The starting design is an 87-residue minibinder that sits with its first two helices and their connecting loop against the target, a DUF6998 domain-containing protein from Alphaproteobacteria.

Target: MIILPDPIKALYAAHIAMCKHFAHTGLTFTLDGKLVGDIGEAVVAEAFGITLCRQRTPGVDGHAVDGRSVQIKATGLAKAGPAFTPGEGIADHLIFVRIDFAAGNATVLYNGPEAPVRRLLPAIWSGTKVVRLAQVLITDATVSNERRLLRVR

Starting design: DDTIAEFLLALLDEFELDEDEEAIRRFIKLFKKFIEYVRKHGIDPDSPILKRLFRKMINRFEREANGKVSIDEDKFFKILKELLKSQ

Structure prediction before any mutation:
């Protein structure tokens, strides 16, 4: 479990205040999209000592200390698995986290080779496709400890 | 372990489990304990003892799912045996 830094907790407090102010609209103001993805990349990179790429390469967000290419996927939703598009390359390693803004933490749901997770997708698809959370957790259970990236913090 | 993943992924093809993380992890842990017991005691895949142990495990899965899942025991026992023999 990764503890979210104080600036993210402050962001969430402001988000709640905004939701309360506009509660009459019926809008949900869901924390999702690029912001959640960037938060996931930042907190995972810090926790695991991953060097993020300066140039965006589809399917690779950074590199581990041992040189493995890493993709980082994040969700703010309790029951969502990782999302993929057909044009993404396959990194050596995948870390998938769920961010719980209310609890102030991120839970690592997958830490292992990316290929076994990518094999859960159809051979051909279009748009964004989500691997089921149950499938990801089952696949994580097959990962040997020697294949996992280690925390540095 | 590939046996654990292949069995559980096959089971997911027939059922939509509640995607609650804790429920899923408990399900995985229960099956892992079952497989560890079978291997530790060298239980023959063709033994009637294996079928009885498997039924007990399946009944526990169904109880923890509050009756939302009904598993075809004979079908999945055949899958389990094939996976254990392929090791």
């Amino acid at each position: 479990m990764i503890i979210l830094p104080d600036p993210i907790k402050a962001l969430y407090a402001a988000h709640i205040a905004m939701c309360k102010h506009f509660a009459h609209t019926g809008l949900t103001f869901t924390l999702d999209g690029k912001l959640v993805g960037d938060i996931g990349e930042a907190v995972v990179a810090e926790a695991f000592g991953i060097t993020l790429c300066r140039q965006r390469t589809p399917g690779v967000d950074g590199h581990a200390v041992d040189g493995r290419s890493v993709q980082i996927k994040a969700t703010g939703l309790a029951k969502a698995g990782p999302a993929f598009t057909p044009g993404e390359g396959i990194a050596d390693h995948l870390i998938f986290v769920r961010i719980d803004f209310a609890a102030g933490n991120a839970t690592v749901l997958y830490n292992g080779p990316e290929a076994p997770v990518r094999r859960l997708l159809p051979a051909i698809w279009s748009g964004t496709k989500v691997v089921r959370l149950a499938q990801v957790l089952i696949t994580d259970a097959t990962v040997s400890n020697e294949r996992r990236l280690l925390r540095v913090r | 372990d590939d046996t654990i993943a292949e069995f559980l992924l096959a089971l997911l093809d027939e059922f939509e489990l509640d995607e609650d993380e804790e429920a899923i992890r408990r399900f995985i842990k229960l099956f892992k304990k079952f497989i560890e017991y079978v291997r530790k005691h060298g239980i023959d895949p063709d033994s009637p003892i294996l079928k009885r142990l498997f039924r007990k495990m399946i009944n526990r899965f169904e109880r923890e799912a509050n009756g939302k899942v009904s598993i075809d025991e004979d079908k999945f026992f055949k899958i389990l045996k094939e996976l254990l023999k392929s090791q």

Binder L8, L9, L12, I24 and I28 cover a largely hydrophobic, helical patch around target A134, L137 and I138. Beside it, binder D18, E19 and E21 form salt bridges with target K79, R132 and R98, respectively.

Every structure and binding effect here is computed by a model, not measured. Each design is compared with the reference, the best so far. Mutations always name binder residues.

## Design 1

What happens when the loop takes D18W and E19L?

Prediction: Binding is weaker. Neither hydrophobic replacement holds a steady contact, and their predecessors' salt bridges to target K79 and R132 disappear. Binder D13 picks up R132, apparently without compensating.

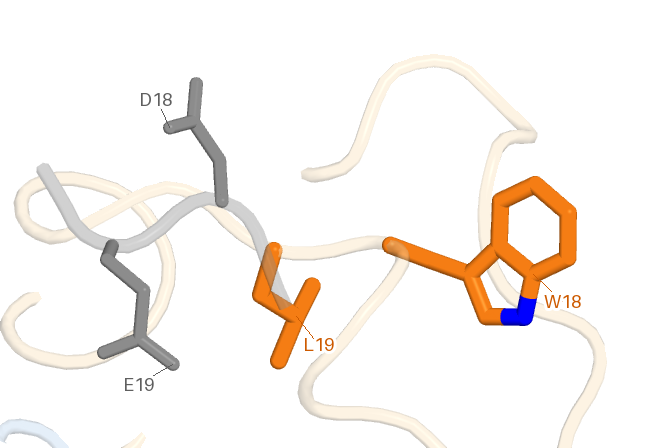
D18W and E19L, with the old binder overlaid on the new pose: old side chains are gray, new ones orange, and target residues, none close enough here, blue. Each close-up shows one of several predicted models, with close polar atoms joined by dashes; the text goes by what most predictions agree on, which may be fewer bonds.

## Design 2

How does the aromatic pair L8F and F15W fare?

Prediction: Binding is reduced. In helix 1, F8 meets target I138 as leucine did, while loop residue W15 loses a faint contact with R132. Binder D18, E21 and I24 also lose contacts, so the added bulk may disturb the fit.

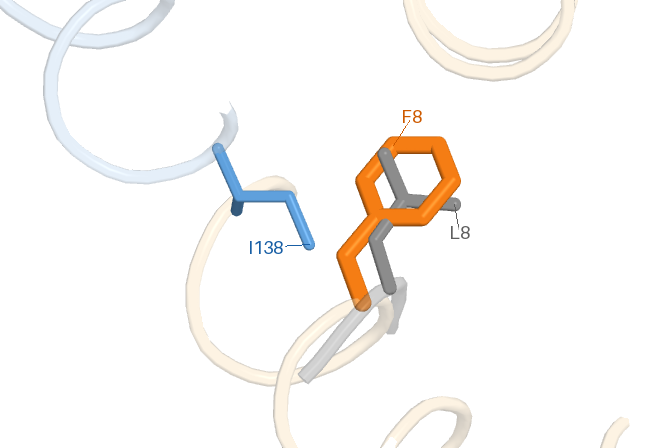
L8F beside target I138.

## Design 3

What follows from E19A with I28W in helix 2?

Prediction: Affinity falls sharply, and the model finds no reliable placement for the binder. Alanine cannot bridge to target R132, and tryptophan may be too large for isoleucine's place against L137 and I138.

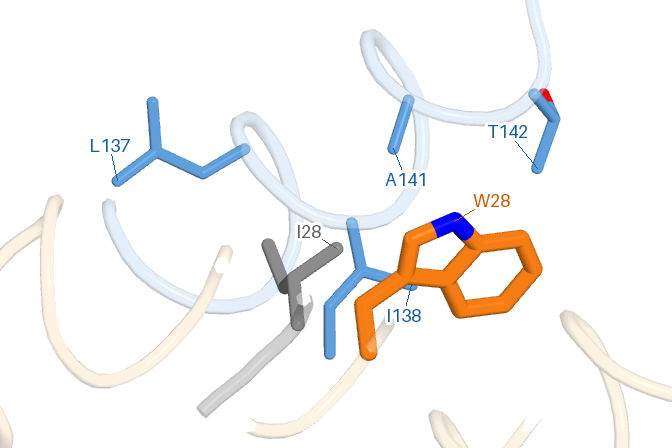
I28W with target L137, I138, A141 and T142.

## Design 4

What about L12F in helix 1 with E19D in the loop?

Prediction: The design binds more tightly and becomes the reference. F12 keeps the backbone hydrogen bond to target R132 and rests on A134 and I138. The shorter D19 leaves K79, retains the R132 salt bridge and hydrogen-bonds to the backbone of both L133 and A134. Binder K32 also reaches the backbone of target A141. Either mutation could be responsible.

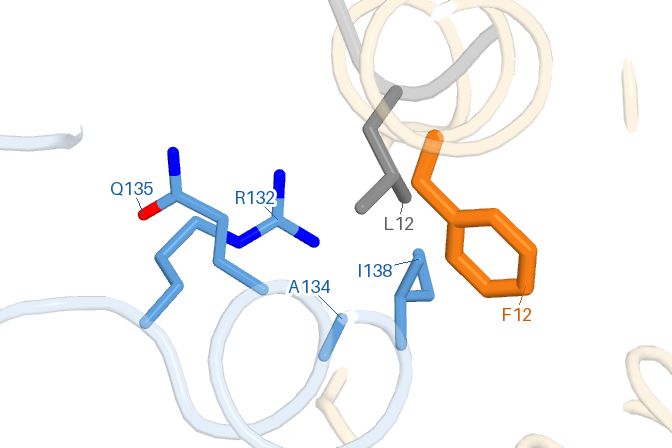
L12F among target R132, A134, Q135 and I138.

## Design 5

What does shortening an acid in helix 2, E21D, do?

Prediction: It diminishes binding. The salt bridge to target R98 survives, but packing against L109 and L137 goes. Glutamate's extra carbon probably matters alongside its charge.

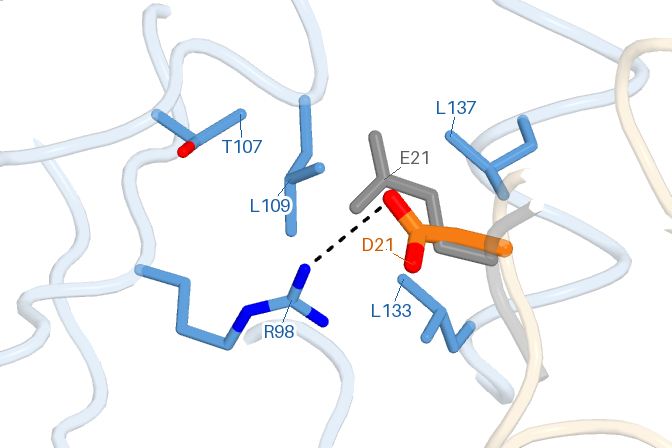
E21D with target R98, L109 and L137.

## Design 6

How do L9V and F15Y fare together?

Prediction: Binding is much weaker. In helix 1, V9 keeps target L120 but no longer reaches Q135 or I138. Y15 loses phenylalanine's light touch on R132.

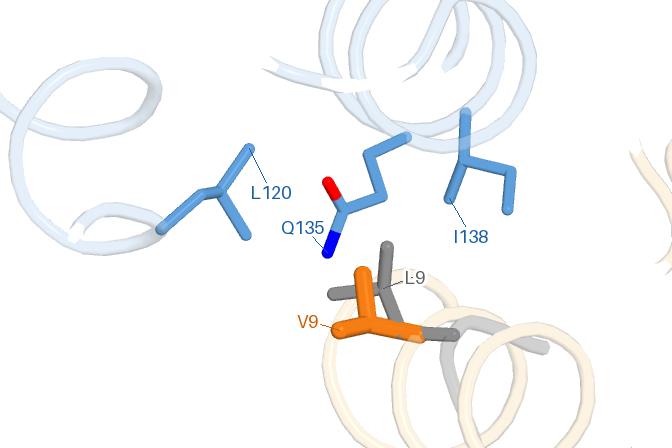
L9V facing target L120, Q135 and I138.

## Design 7

What happens with A5G and F12H in helix 1?

Prediction: Affinity falls. H12 lies against target R132, A134 and Q135, losing I138 and the backbone hydrogen bond. A polar ring may suit this patch less well. G5 grazes I138 and T142 as alanine did, though glycine could loosen the helix.

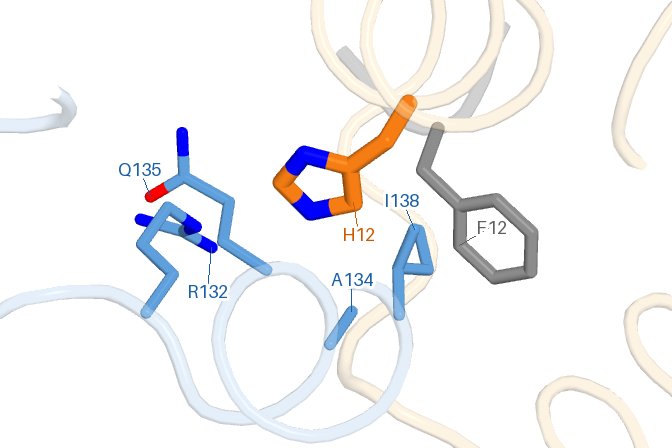
F12H with target R132, A134, Q135 and I138.

## Design 8

What does L9V do alone?

Prediction: It greatly diminishes binding, enough to account for design 6. This time valine keeps target I138 but loses L120 and Q135. It seems too short to span the surface leucine covers.

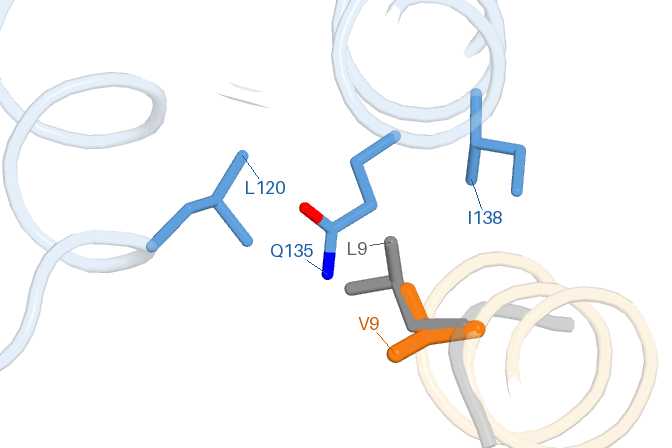
L9V beside target L120, Q135 and I138.

## Design 9

What about I24T in helix 2 and K78R in helix 4?

Prediction: Binding is essentially unchanged. Threonine, branched like isoleucine, preserves the packing on target A134 and L137. Position 78 has no lasting target contact either way.

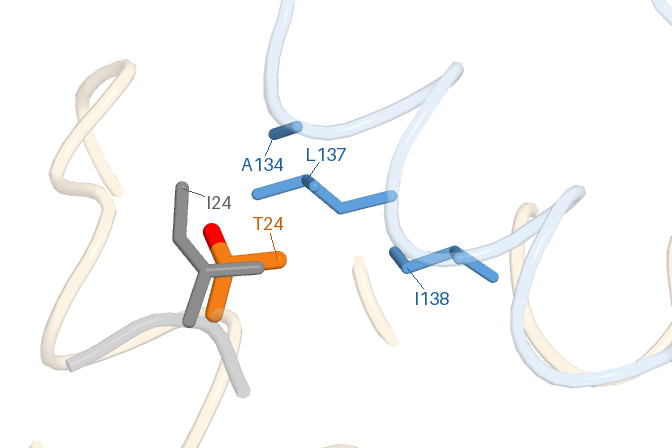
I24T near target A134, L137 and I138.

## Design 10

How does helix 2 take E21R and I28V?

Prediction: Binding is greatly reduced, and the binder shifts. R21 trades the salt bridge with target R98, which it probably repels, for a hydrogen bond to V108's backbone. The smaller V28 leaves L137 and I138 for A141.

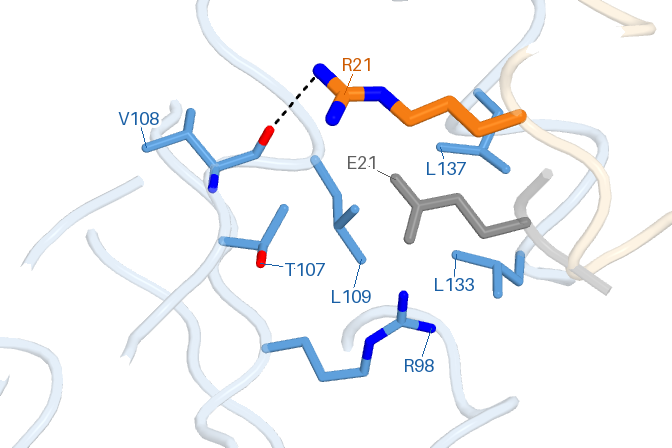
E21R with target R98, V108 and L137.

## Design 11

What do two tryptophans, F12W and F15W, bring?

Prediction: Affinity stays about level. W12 still covers target A134 and I138, though without the backbone hydrogen bond, and W15 makes no steady contact. Position 12 appears to have room for a larger ring.

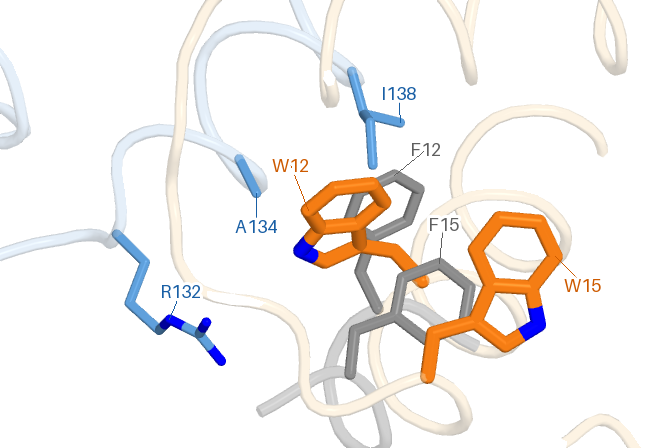
F12W and F15W with target R132, A134 and I138.

## Design 12

What follows from D13R in helix 1 and R25Q in helix 2?

Prediction: Binding is about the same. Position 13 only brushes target R132 with either charge. Q25 keeps a faint contact with L137, dropping those with V108, L109 and D140. Binder D18 takes over the R132 salt bridge from D19, so these acids seem able to exchange roles.

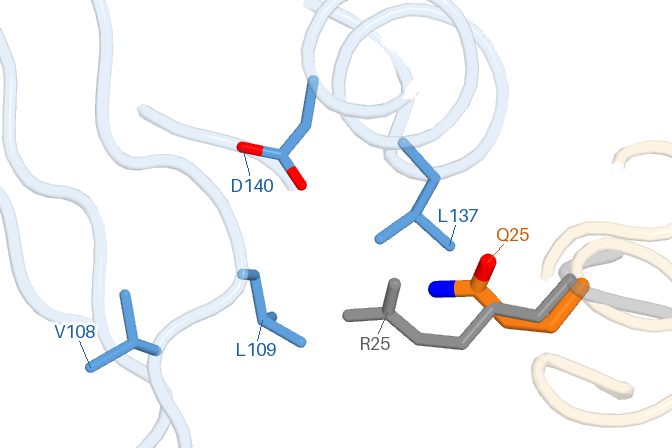
R25Q near target V108, L109, L137 and D140.

## Design 13

How do L17K in the loop and I28A fare?

Prediction: The design binds far more weakly. K17 loses a marginal contact with target R132. A28 gives up L137 and I138 and merely grazes A141, plausibly leaving a hydrophobic gap, though the added positive charge could also contribute.

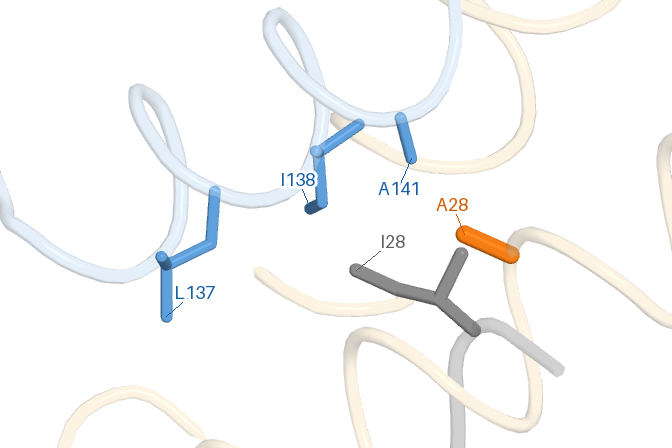
I28A with target L137, I138 and A141.

## Design 14

What about D13T with D18V?

Prediction: Binding is weaker. T13 stays at the fringe of target R132, while valine loses the salt bridge and packing with K79. The missing loop acid is the likelier cause.

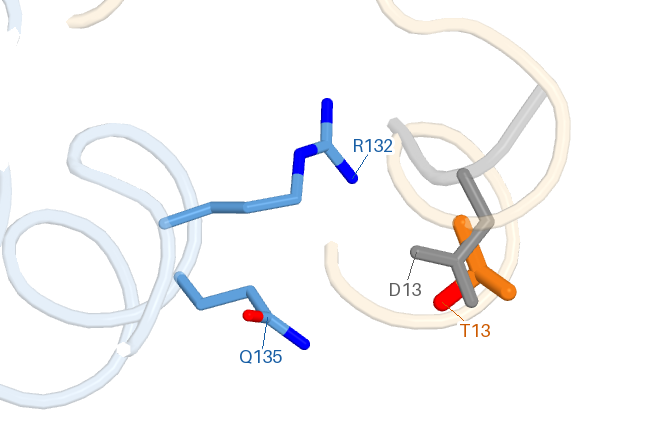
D13T near target R132 and Q135.

## Design 15

What does D18Q do by itself?

Prediction: Affinity falls. Glutamine is polar but uncharged, and only skims target K79 and L133. With the salt bridge gone, as in designs 1 and 14, negative charge looks important here.

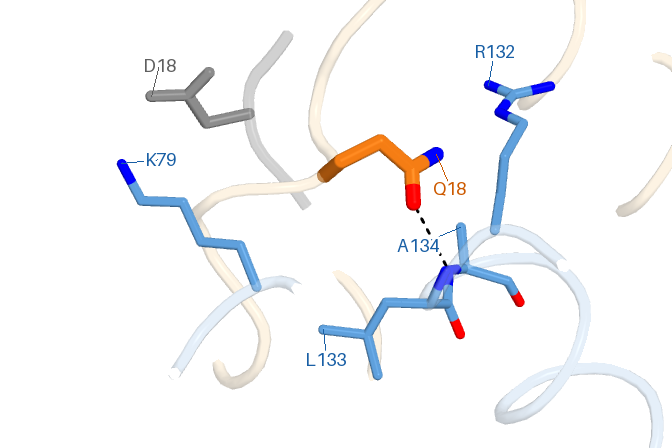
D18Q with target K79, R132, L133 and A134.

## Design 16

How does R25N fare?

Prediction: Binding is much reduced. N25 only grazes target L137, like Q25 in design 12, and binder D19 loses a hydrogen bond in both designs, so contacts do not explain the drop. Asparagine's poorer helix-forming tendency might.

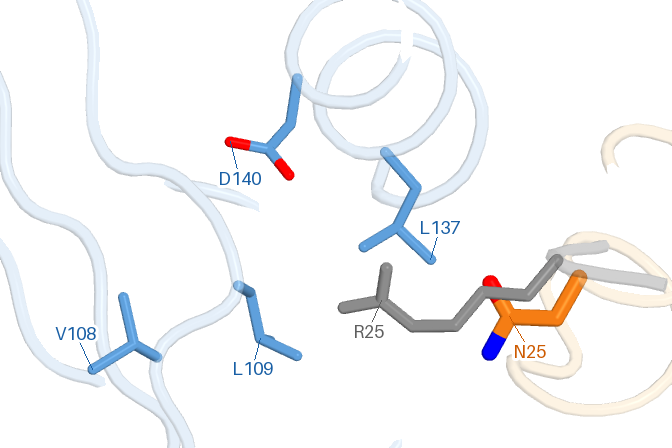
R25N near target V108, L109, L137 and D140.

## Design 17

What does reversing a loop charge, D19R, do?

Prediction: It diminishes binding. The salt bridge to target R132 and the hydrogen bonds to L133 and A134 vanish, leaving faint contacts with K79 and L133. Arginine probably sits poorly among these basic neighbors.

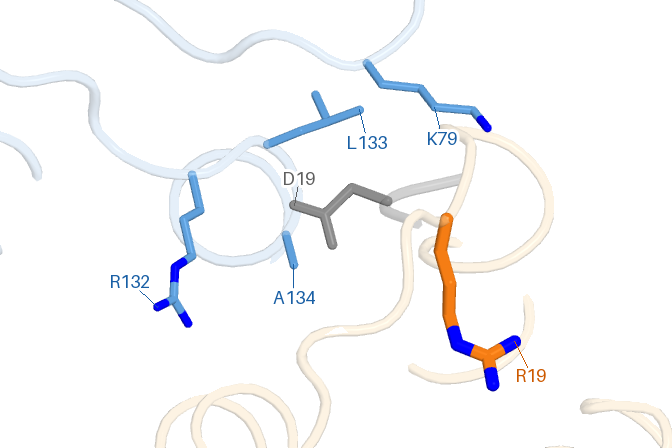
D19R with target K79, R132, L133 and A134.

## Design 18

And reversing a charge in helix 2, with K40E?

Prediction: It boosts binding, and this design becomes the reference. Neither side chain has a steady target contact. Binder D18 replaces D19 at target R132, and F15 gains a backbone hydrogen bond there. Design 12 shows a similar exchange without benefit, so contacts leave the gain unexplained.

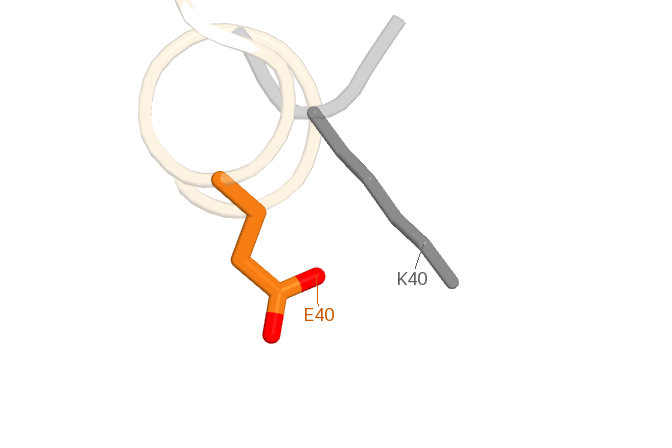
K40E, with no target residue close enough to draw.

## Design 19

What happens with A10S in helix 1 and K32R in helix 2?

Prediction: Binding is weaker. R32 keeps lysine's hydrogen bond to the backbone of target A141, and position 10 remains out of contact. Binder D18 returns to target K79 and D19 to R132, but neither mutation's own contacts explain the loss.

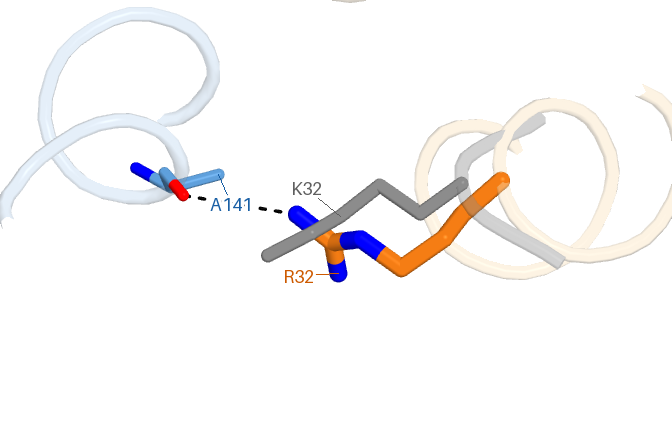
K32R beside target A141.

## The final design

Design 18 is the best overall, carrying L12F, E19D and K40E. It is predicted to bind far more tightly than the start, with a confidently modelled interface.

Final design: DDTIAEFLLALFDEFELDDDEEAIRRFIKLFKKFIEYVREHGIDPDSPILKRLFRKMINRFEREANGKVSIDEDKFFKILKELLKSQ

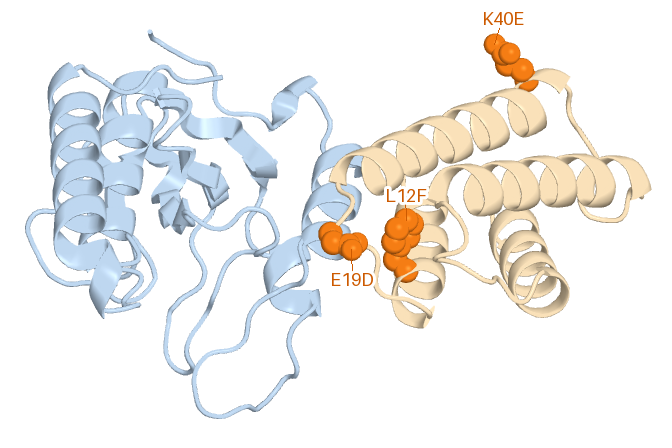
The final complex, with the target pale blue, the binder pale orange and side chains differing from the start as orange spheres.

## What this target wants

The predictions favor hydrophobic coverage of target A134, L137 and I138 by binder positions 8, 9, 12, 24 and 28. Position 9 needs leucine's reach. Phenylalanine or tryptophan fits at 12, and 24 tolerates threonine. Isoleucine looks safest at 28, although its replacements all come with a second mutation.

Around this patch, the predictions favor acids: aspartates at 18 and 19 near target R132 and K79, and glutamate at 21 to reach both R98 and L137. They also favor keeping K32 against target A141 and glutamate at the non-contacting position 40.

The changes to avoid are valine at 9, aspartate at 21, asparagine at 25, and neutral or positive replacements for the loop acids.